User: The target is a four helix bundle protein from Algoriphagus, possibly just one domain of it, and the binder is a nanobody.

Target: MKEQLKLRCKVFALSVIEMTEGLARKNATFPICNQIIRSSTSIGANYRAALRARSKAEFLSKLGIVEEEADETLYWLELIKDSGLGEASVIDPIWKECNELLSIFIATIKTSKENQKSSRNPINKSNT

Starting nanobody: DVQLQASGGGSVQAGGSLRLSCVASQNINDFVYLGWYRQVPGSQRERVALIDKDTAIYAGSVEGRFTISRDNAKNSIYLQMNNLKPEDSAVYYCRALGRGSYWGQGTQVTVSS

Predicted complex (target, then binder):
């Protein structure tokens, strides 16, 4: 549900913040931390904005940003692991969670676009 | 400085139930999130359940069978595991998150078919 996904995105961002505290202190660490903190925290922030959208178009636009930020976060995680700045045992679970979130958002966007293409059937609101 | 003591694991037949407990050394209200994770040898640790004040999230594989709860007076969180399956066999870890991240030592759950 929407509240559960909001919580999940926030917990994900907190895990990234925690991870950055344990990275090797090298020249590349600071620029990469800036990038991943921005991208990972933007996932939840833009998802919240999407839930407050006043139109389907605004909703899809905000979800598009969420998808991009999740994919970008995956890239930063891969760089952190492959460069040796972070340990695989720490990075891999974070990468897996980010990838699951990305998959959820891709599916949500696809479903939302498919519903937008479907004719809008008038729903009879009378109940018996 | 924060210690989490997990207990309640054991061996059970498929379809059975277990309740895991985790006692914190400090007031659990000081943390934003509390949860349970599990790890099978050779695999990475995965989130099973996590709770804040009013919302719980579950892994899809355990939804409807597992329930996370908290008892602030006892500084404890629990994981009620019903209808256990062999694929639920793992070491289960409790976690506190928010102002840092803290892990319990784990408790083994073994489900035989």
């Amino acid at each position: 549900m929407k509240e559960q996904l909001k919580l999940r995105c926030k917990v994900f961002a907190l895990s990234v913040i925690e991870m950055t505290e344990g990275l090797a202190r090298k020249n590349a660490t600071f620029p990469i931390c800036n990038q991943i903190i921005r991208s990972s925290t933007s996932i939840g922030a833009n998802y919240r904005a999407a839930l407050r959208a006043r139109s389907k178009a605004e909703f899809l636009s905000k979800l598009g940003i969420v998808e991009e930020e999740a994919d970008e976060t995956l890239y930063w995680l891969e760089l952190i692991k492959d460069s040796g700045l972070g340990e695989a045992s720490v990075i891999d679970p974070i990468w897996k969670e980010c990838n699951e979130l990305l998959s959820i958002f891709i599916a949500t966007i696809k479903t939302s676009k498919e519903n937008q293409k479907s004719s809008r059937n008038p729903i009879n609101k009378s109940n018996t | 400085d924060v210690q989490l003591q997990a207990s309640g694991g054991g061996s059970v037949q498929a379809g059975g139930s277990l309740r895991l407990s985790c006692v914190a050394s400090q007031n659990i209200n000081d943390f934003v999130y509390l949860g349970w994770y599990r790890q099978v040898p050779g695999s990475q640790r995965e989130r099973v359940a996590l709770i804040d004040k009013d919302t719980a999230i579950y892994a899809g594989s355990v939804e409807g069978r597992f329930t996370i709860s908290r008892d602030n007076a006892k500084n404890s969180i629990y994981l009620q595991m019903n209808n256990l399956k062999p694929e639920d066999s793992a070491v289960y870890y409790c976690r506190a998150l928010g102002r840092g991240s803290y892990w319990g030592q784990g408790t083994q759950v073994t489900v035989s078919s």

How does the starting design sit?

Reply: It lies against the target's helices. Numbering each chain sequentially, the binder's Tyr33 in CDR1 and Leu50, Asp52, Thr55 and Ile57 in CDR2 cover a patch formed by target Gln4, Leu7, Arg8, Lys10, Val11 and Leu14. In CDR3, Arg95 and Ser101 meet target Glu18. Framework Gln44 touches target Asp92 and Pro93, while Arg47 pairs with target Glu97. All structures and outcomes here are computed predictions, not laboratory measurements.

User: Binder Ser101 hydrogen-bonds to target Glu18. What does Ser101 to Arg do?

Reply: Predicted binding is stronger. Arginine forms salt bridges with target Glu18 and Glu21, and reaching both acids plausibly helps in this setting. This becomes the best design so far.

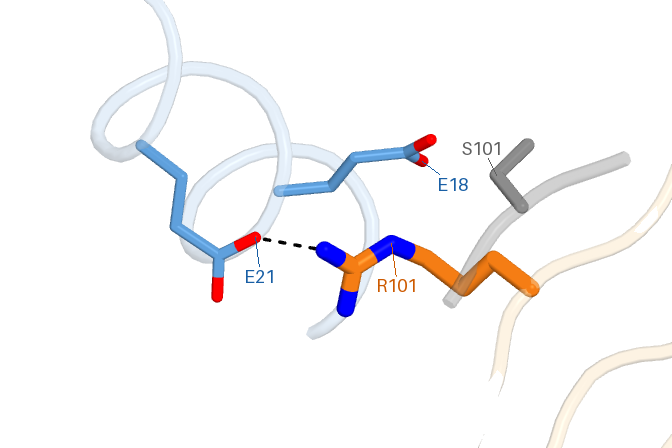
Ser101 to Arg beside target Glu18 and Glu21, with the old side chain gray, the new one orange and target residues blue. Dashes in these pictures mark polar contacts in a single prediction; the text follows the consensus of the predictions, so the two can differ.

User: What about Leu50 to Trp with Thr55 to Leu? The leucine touches target Leu7 and Val11, and the threonine Glu3, Gln4 and Leu7.

Reply: That ranks far worse, with no reliable placement on the target. Larger side chains may crowd the patch, but neither change can be singled out.

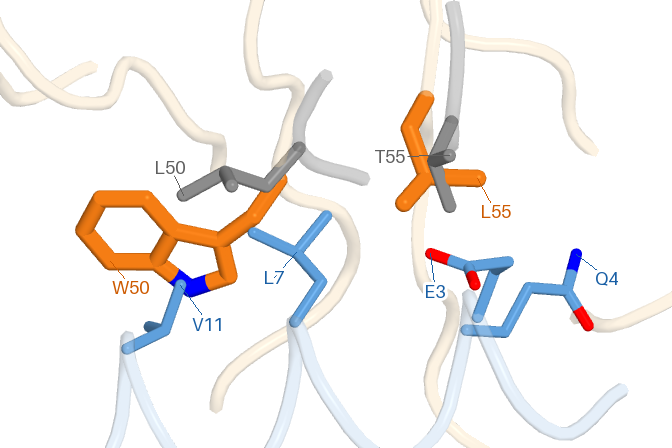
Leu50 to Trp and Thr55 to Leu, with target Glu3, Gln4, Leu7 and Val11.

User: In CDR3, Leu97 has no lasting target contact, while Arg101 holds the two glutamates. How about Leu97 to Pro and Arg101 to Ser?

Reply: The pair is predicted to weaken binding, and the binder's position becomes uncertain. Losing the salt bridges could matter, as could proline constraining the loop.

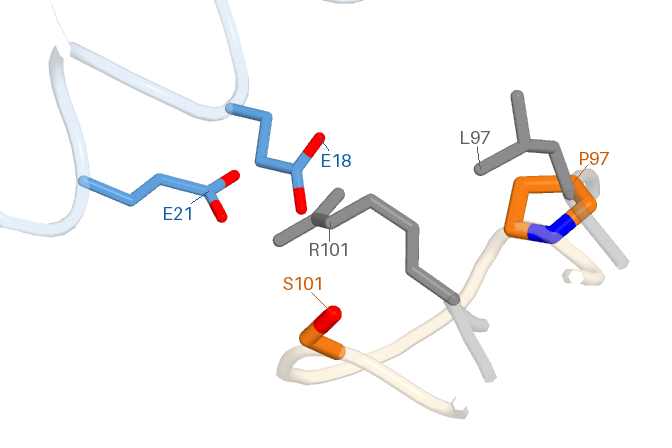
Leu97 to Pro and Arg101 to Ser, laid onto the earlier design's pose near target Glu18 and Glu21.

User: And Arg101 to Asn alone, at that same acidic spot?

Reply: Predicted binding is much weaker, and no dependable pose emerges. Short, neutral asparagine cannot form arginine's salt bridges, though that hardly explains so large a drop.

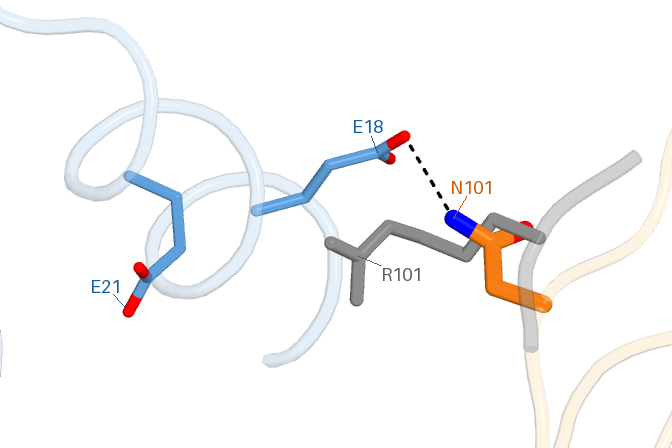
Arg101 to Asn near target Glu18 and Glu21.

User: Tyr33 rests on target Leu7, Lys10, Val11 and Leu14. What if Tyr33 to Ser comes with Thr55 to Ser, beside target Glu3, Gln4 and Leu7?

Reply: Together they are predicted to be very harmful, leaving the docking unresolved. Removing a ring and a methyl group probably strips away nonpolar packing, though their shares are unknown.

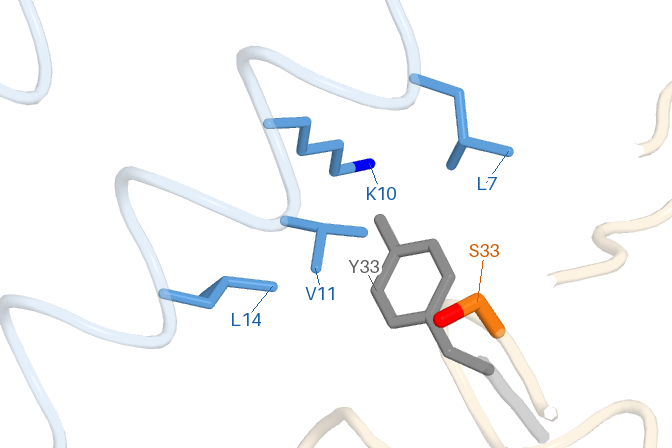
Tyr33 to Ser, with target Leu7, Lys10, Val11 and Leu14.

User: Ile57 lies against target Gln4, Leu7 and Arg8. How does Ile57 to Val fare?

Reply: It ranks far worse. Valine is only one carbon smaller, but without a trustworthy pose there are no contacts to explain the loss.

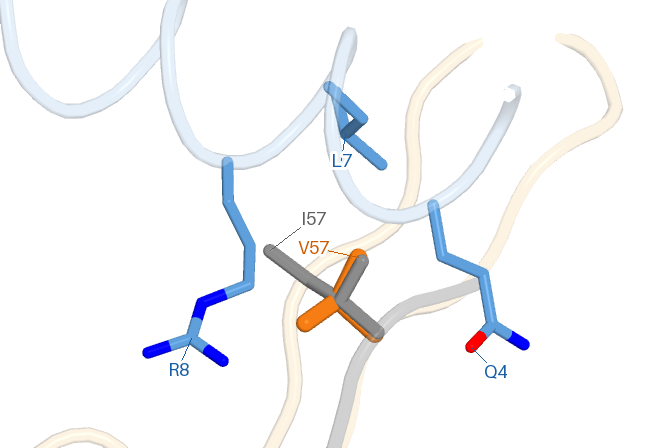
Ile57 to Val beside target Gln4, Leu7 and Arg8.

User: What does Thr55 to Tyr do, where threonine meets target Glu3, Gln4 and Leu7?

Reply: It is predicted to impair binding. Tyrosine keeps only Glu3, although the backbone of binder Ala56 gains a hydrogen bond to target Gln4. The ring may fit poorly where threonine sits.

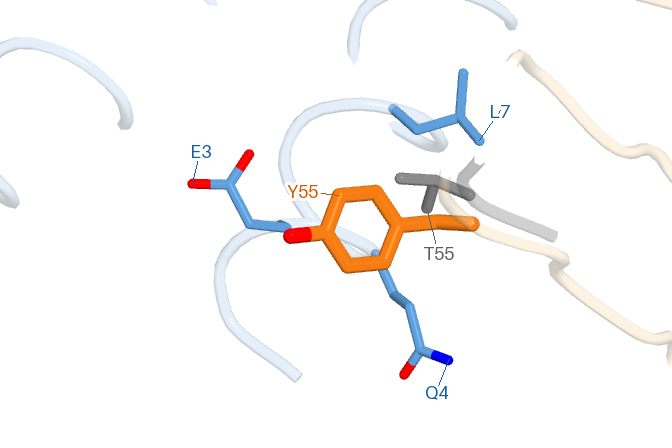
Thr55 to Tyr, with target Glu3, Gln4 and Leu7.

User: Neighboring Ala56 just grazes target Gln4. What about Ala56 to Val?

Reply: This design ranks worse and has no clear binding position. Branching near the backbone might disturb CDR2, but that is a guess.

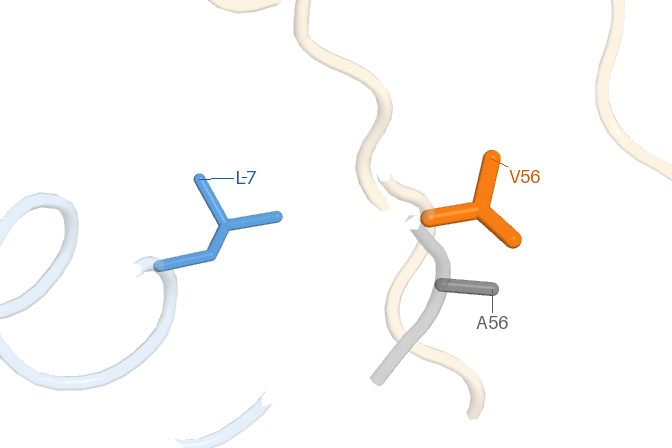
Ala56 to Val, with target Leu7.

User: Suppose Ala56 to Pro is paired with Ile57 to Leu, changing both that light contact and the packing on target Gln4, Leu7 and Arg8?

Reply: Predicted binding is about the same, so the Arg101 design remains the best so far. Pro56 makes a backbone hydrogen bond to Gln4, and Leu57 keeps Gln4 and Arg8. Binder Leu97 picks up target Leu14, while Tyr33 loses Leu7 and Leu14. The gains and losses may cancel.

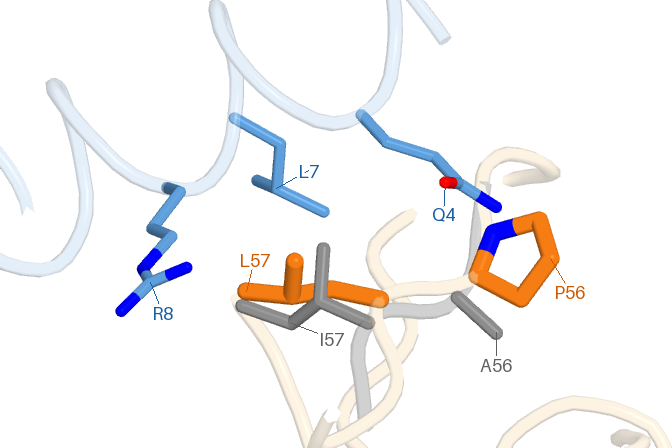
Ala56 to Pro and Ile57 to Leu, with target Gln4, Leu7 and Arg8.

User: And Ile57 to Ala, against those same target residues?

Reply: It ranks worse. Alanine reaches only Gln4, and new contacts elsewhere, including a salt bridge from binder Glu46 to target Lys96, apparently fail to compensate. Since valine fares worse still, size cannot be the whole story.

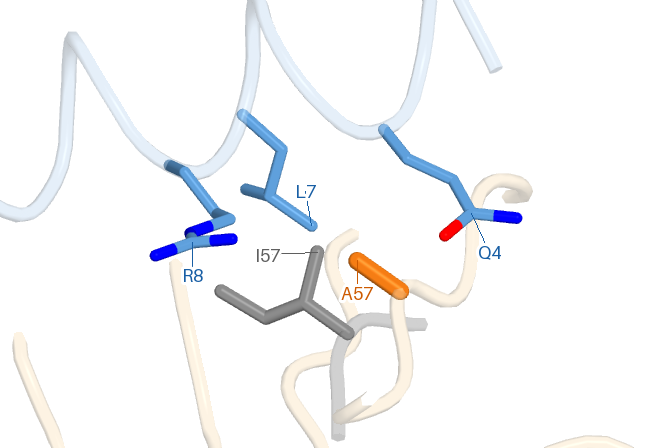
Ile57 to Ala near target Gln4, Leu7 and Arg8.

User: What about Ile57 to Leu by itself, again facing Gln4, Leu7 and Arg8?

Reply: That is predicted to improve binding, giving a new best design so far, with Leu57 and Arg101. Leucine contacts just Arg8, and binder Leu97 again gains target Leu14 as Tyr33 loses Leu7 and Leu14. The contacts don't clearly explain the gain, though leucine's different branching may fit better. The comparison suggests that Pro56 offsets this benefit.

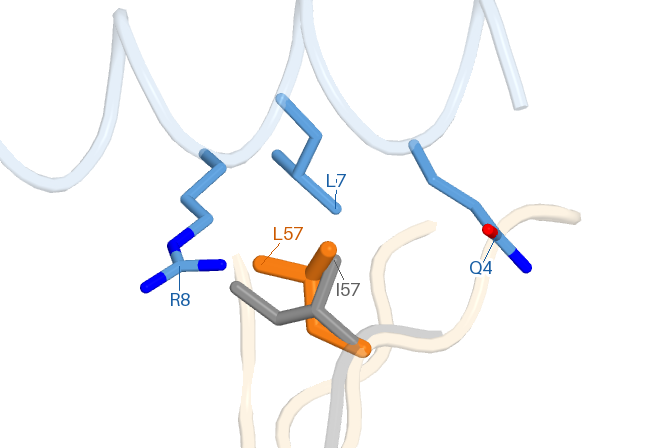
Ile57 to Leu beside target Gln4, Leu7 and Arg8.

User: Asp52 touches target Leu7, and Thr55 still meets Glu3, Gln4 and Leu7. How do Asp52 to Glu and Thr55 to Val do?

Reply: Predicted binding is much weaker. Both positions keep their partners, and Glu52 even adds a salt bridge to target Lys10, so the contacts offer no explanation.

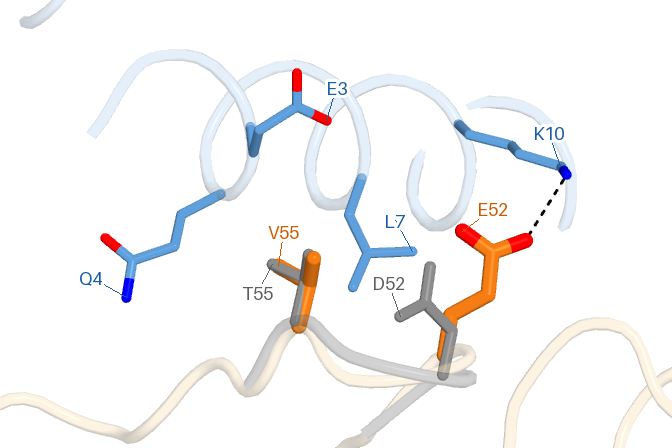
Asp52 to Glu and Thr55 to Val, with target Glu3, Gln4, Leu7 and Lys10.

User: And Thr55 to Val alone, at that spot?

Reply: It also ranks far worse, so this change is enough for a large loss. Valine touches the same residues, and binder Tyr33 actually gains contacts. Valine resembles threonine in shape but lacks its hydroxyl, which may support the loop or suit these polar surroundings.

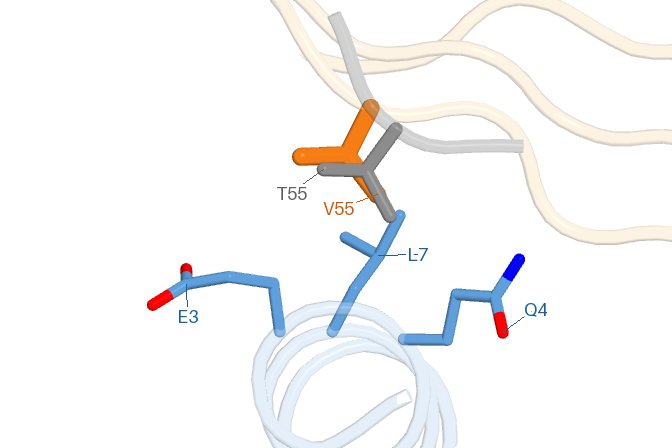
Thr55 to Val beside target Glu3, Gln4 and Leu7.

User: Tyr33 now rests only on target Val11, while Arg101 bridges Glu18 and Glu21. What happens with Tyr33 to Phe and Arg101 to Asp?

Reply: The pair is predicted to strengthen binding greatly, and both changes join Leu57 in the best design so far. Phe33 covers target Leu7, Lys10, Val11 and Leu14, and binder Val32 also reaches Leu14. Asp101 touches Glu18, but the salt bridges are gone, so they are not essential. A ring without a hydroxyl may settle better on this largely nonpolar patch, though neither change is tested alone.

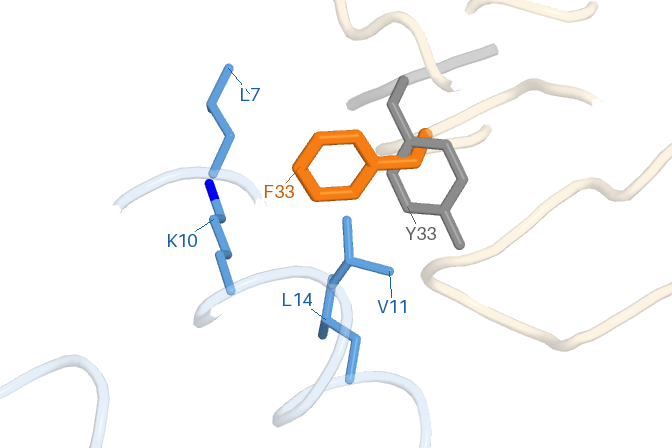
Tyr33 to Phe, with target Leu7, Lys10, Val11 and Leu14.

User: Here Asp52 only brushes target Leu7, and Asp101 lies against Glu18. What about Asp52 to Glu with Asp101 to Leu?

Reply: This ranks far worse, and the complex has no convincing arrangement. Leucine may suit the acidic neighborhood poorly, or the longer glutamate may disturb CDR2.

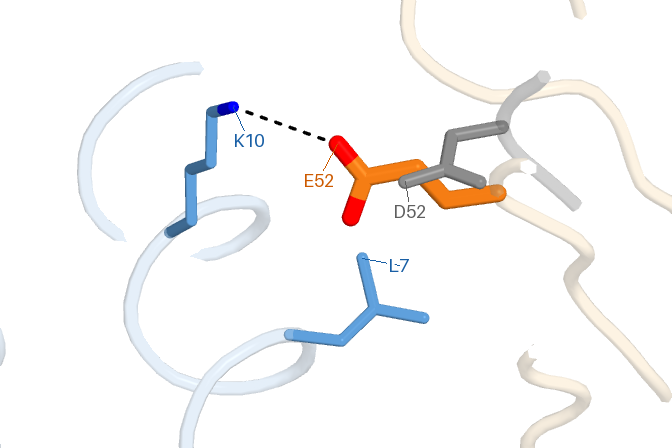
Asp52 to Glu near target Leu7 and Lys10.

User: Leu97 now sits on target Val11 and Leu14. What does Leu97 to Lys do?

Reply: It is predicted to impair binding severely. Lysine leaves both residues and only skims target Glu18, while binder Val32 loses Leu14 and Phe33 loses Leu7 and Lys10. A charge here probably disrupts the nonpolar cluster.

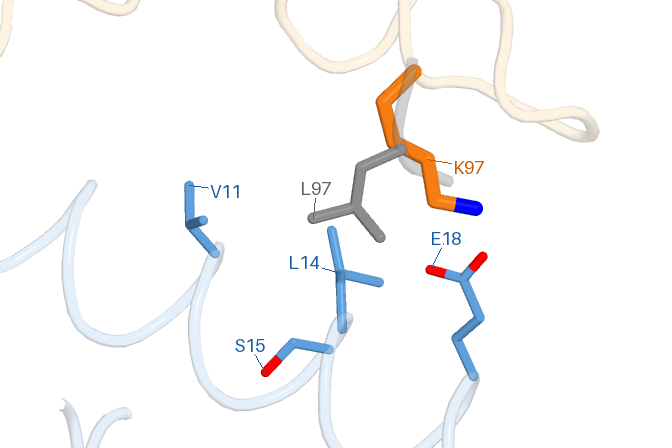
Leu97 to Lys, with target Val11, Leu14, Ser15 and Glu18.

User: Which design is best overall?

Reply: The one carrying Tyr33 to Phe, Ile57 to Leu and Ser101 to Asp. It ranks far better than the start, and its interface is predicted with confidence.

Final nanobody: DVQLQASGGGSVQAGGSLRLSCVASQNINDFVFLGWYRQVPGSQRERVALIDKDTALYAGSVEGRFTISRDNAKNSIYLQMNNLKPEDSAVYYCRALGRGDYWGQGTQVTVSS

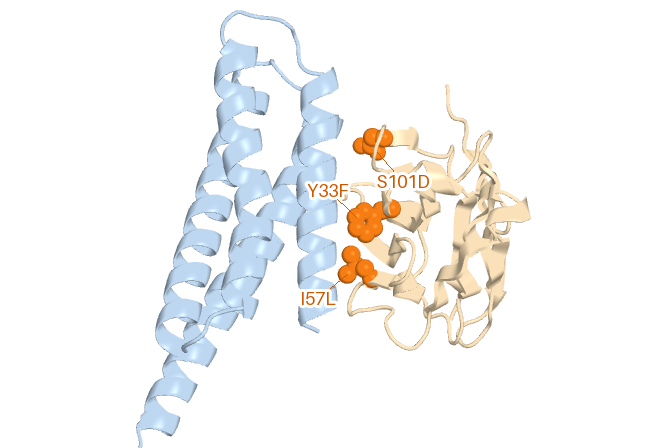
The final complex, with the target pale blue, the binder pale orange and side chains that differ from the start as orange spheres.

User: So what does this target want from a binder?

Reply: The predictions favor nonpolar cover over target Leu7, Val11 and Leu14, supplied by the binder's Phe33 ring and Leu97, with Val32 and Leu50 alongside. In CDR2 they favor leucine at 57, which ends up against target Gln4, Leu7 and Arg8, threonine at 55, and alanine at 56, whose backbone bonds to Gln4.

Polar contacts surround this core. Binder Glu46 and Arg47 pair with target Lys96 and Glu97, and Arg95 bonds to Ser15, though none of these is varied. Position 101, facing target Glu18, has no simple charge rule: arginine beats serine and asparagine, yet the best design has aspartate together with Phe33.

The predictions disfavor lysine at 97, valine or alanine at 57, valine or tyrosine at 55, and valine at 56. Designs with Trp50, Ser33, Glu52, Pro97 or Leu101 also rank worse, but each of those appears only alongside another change.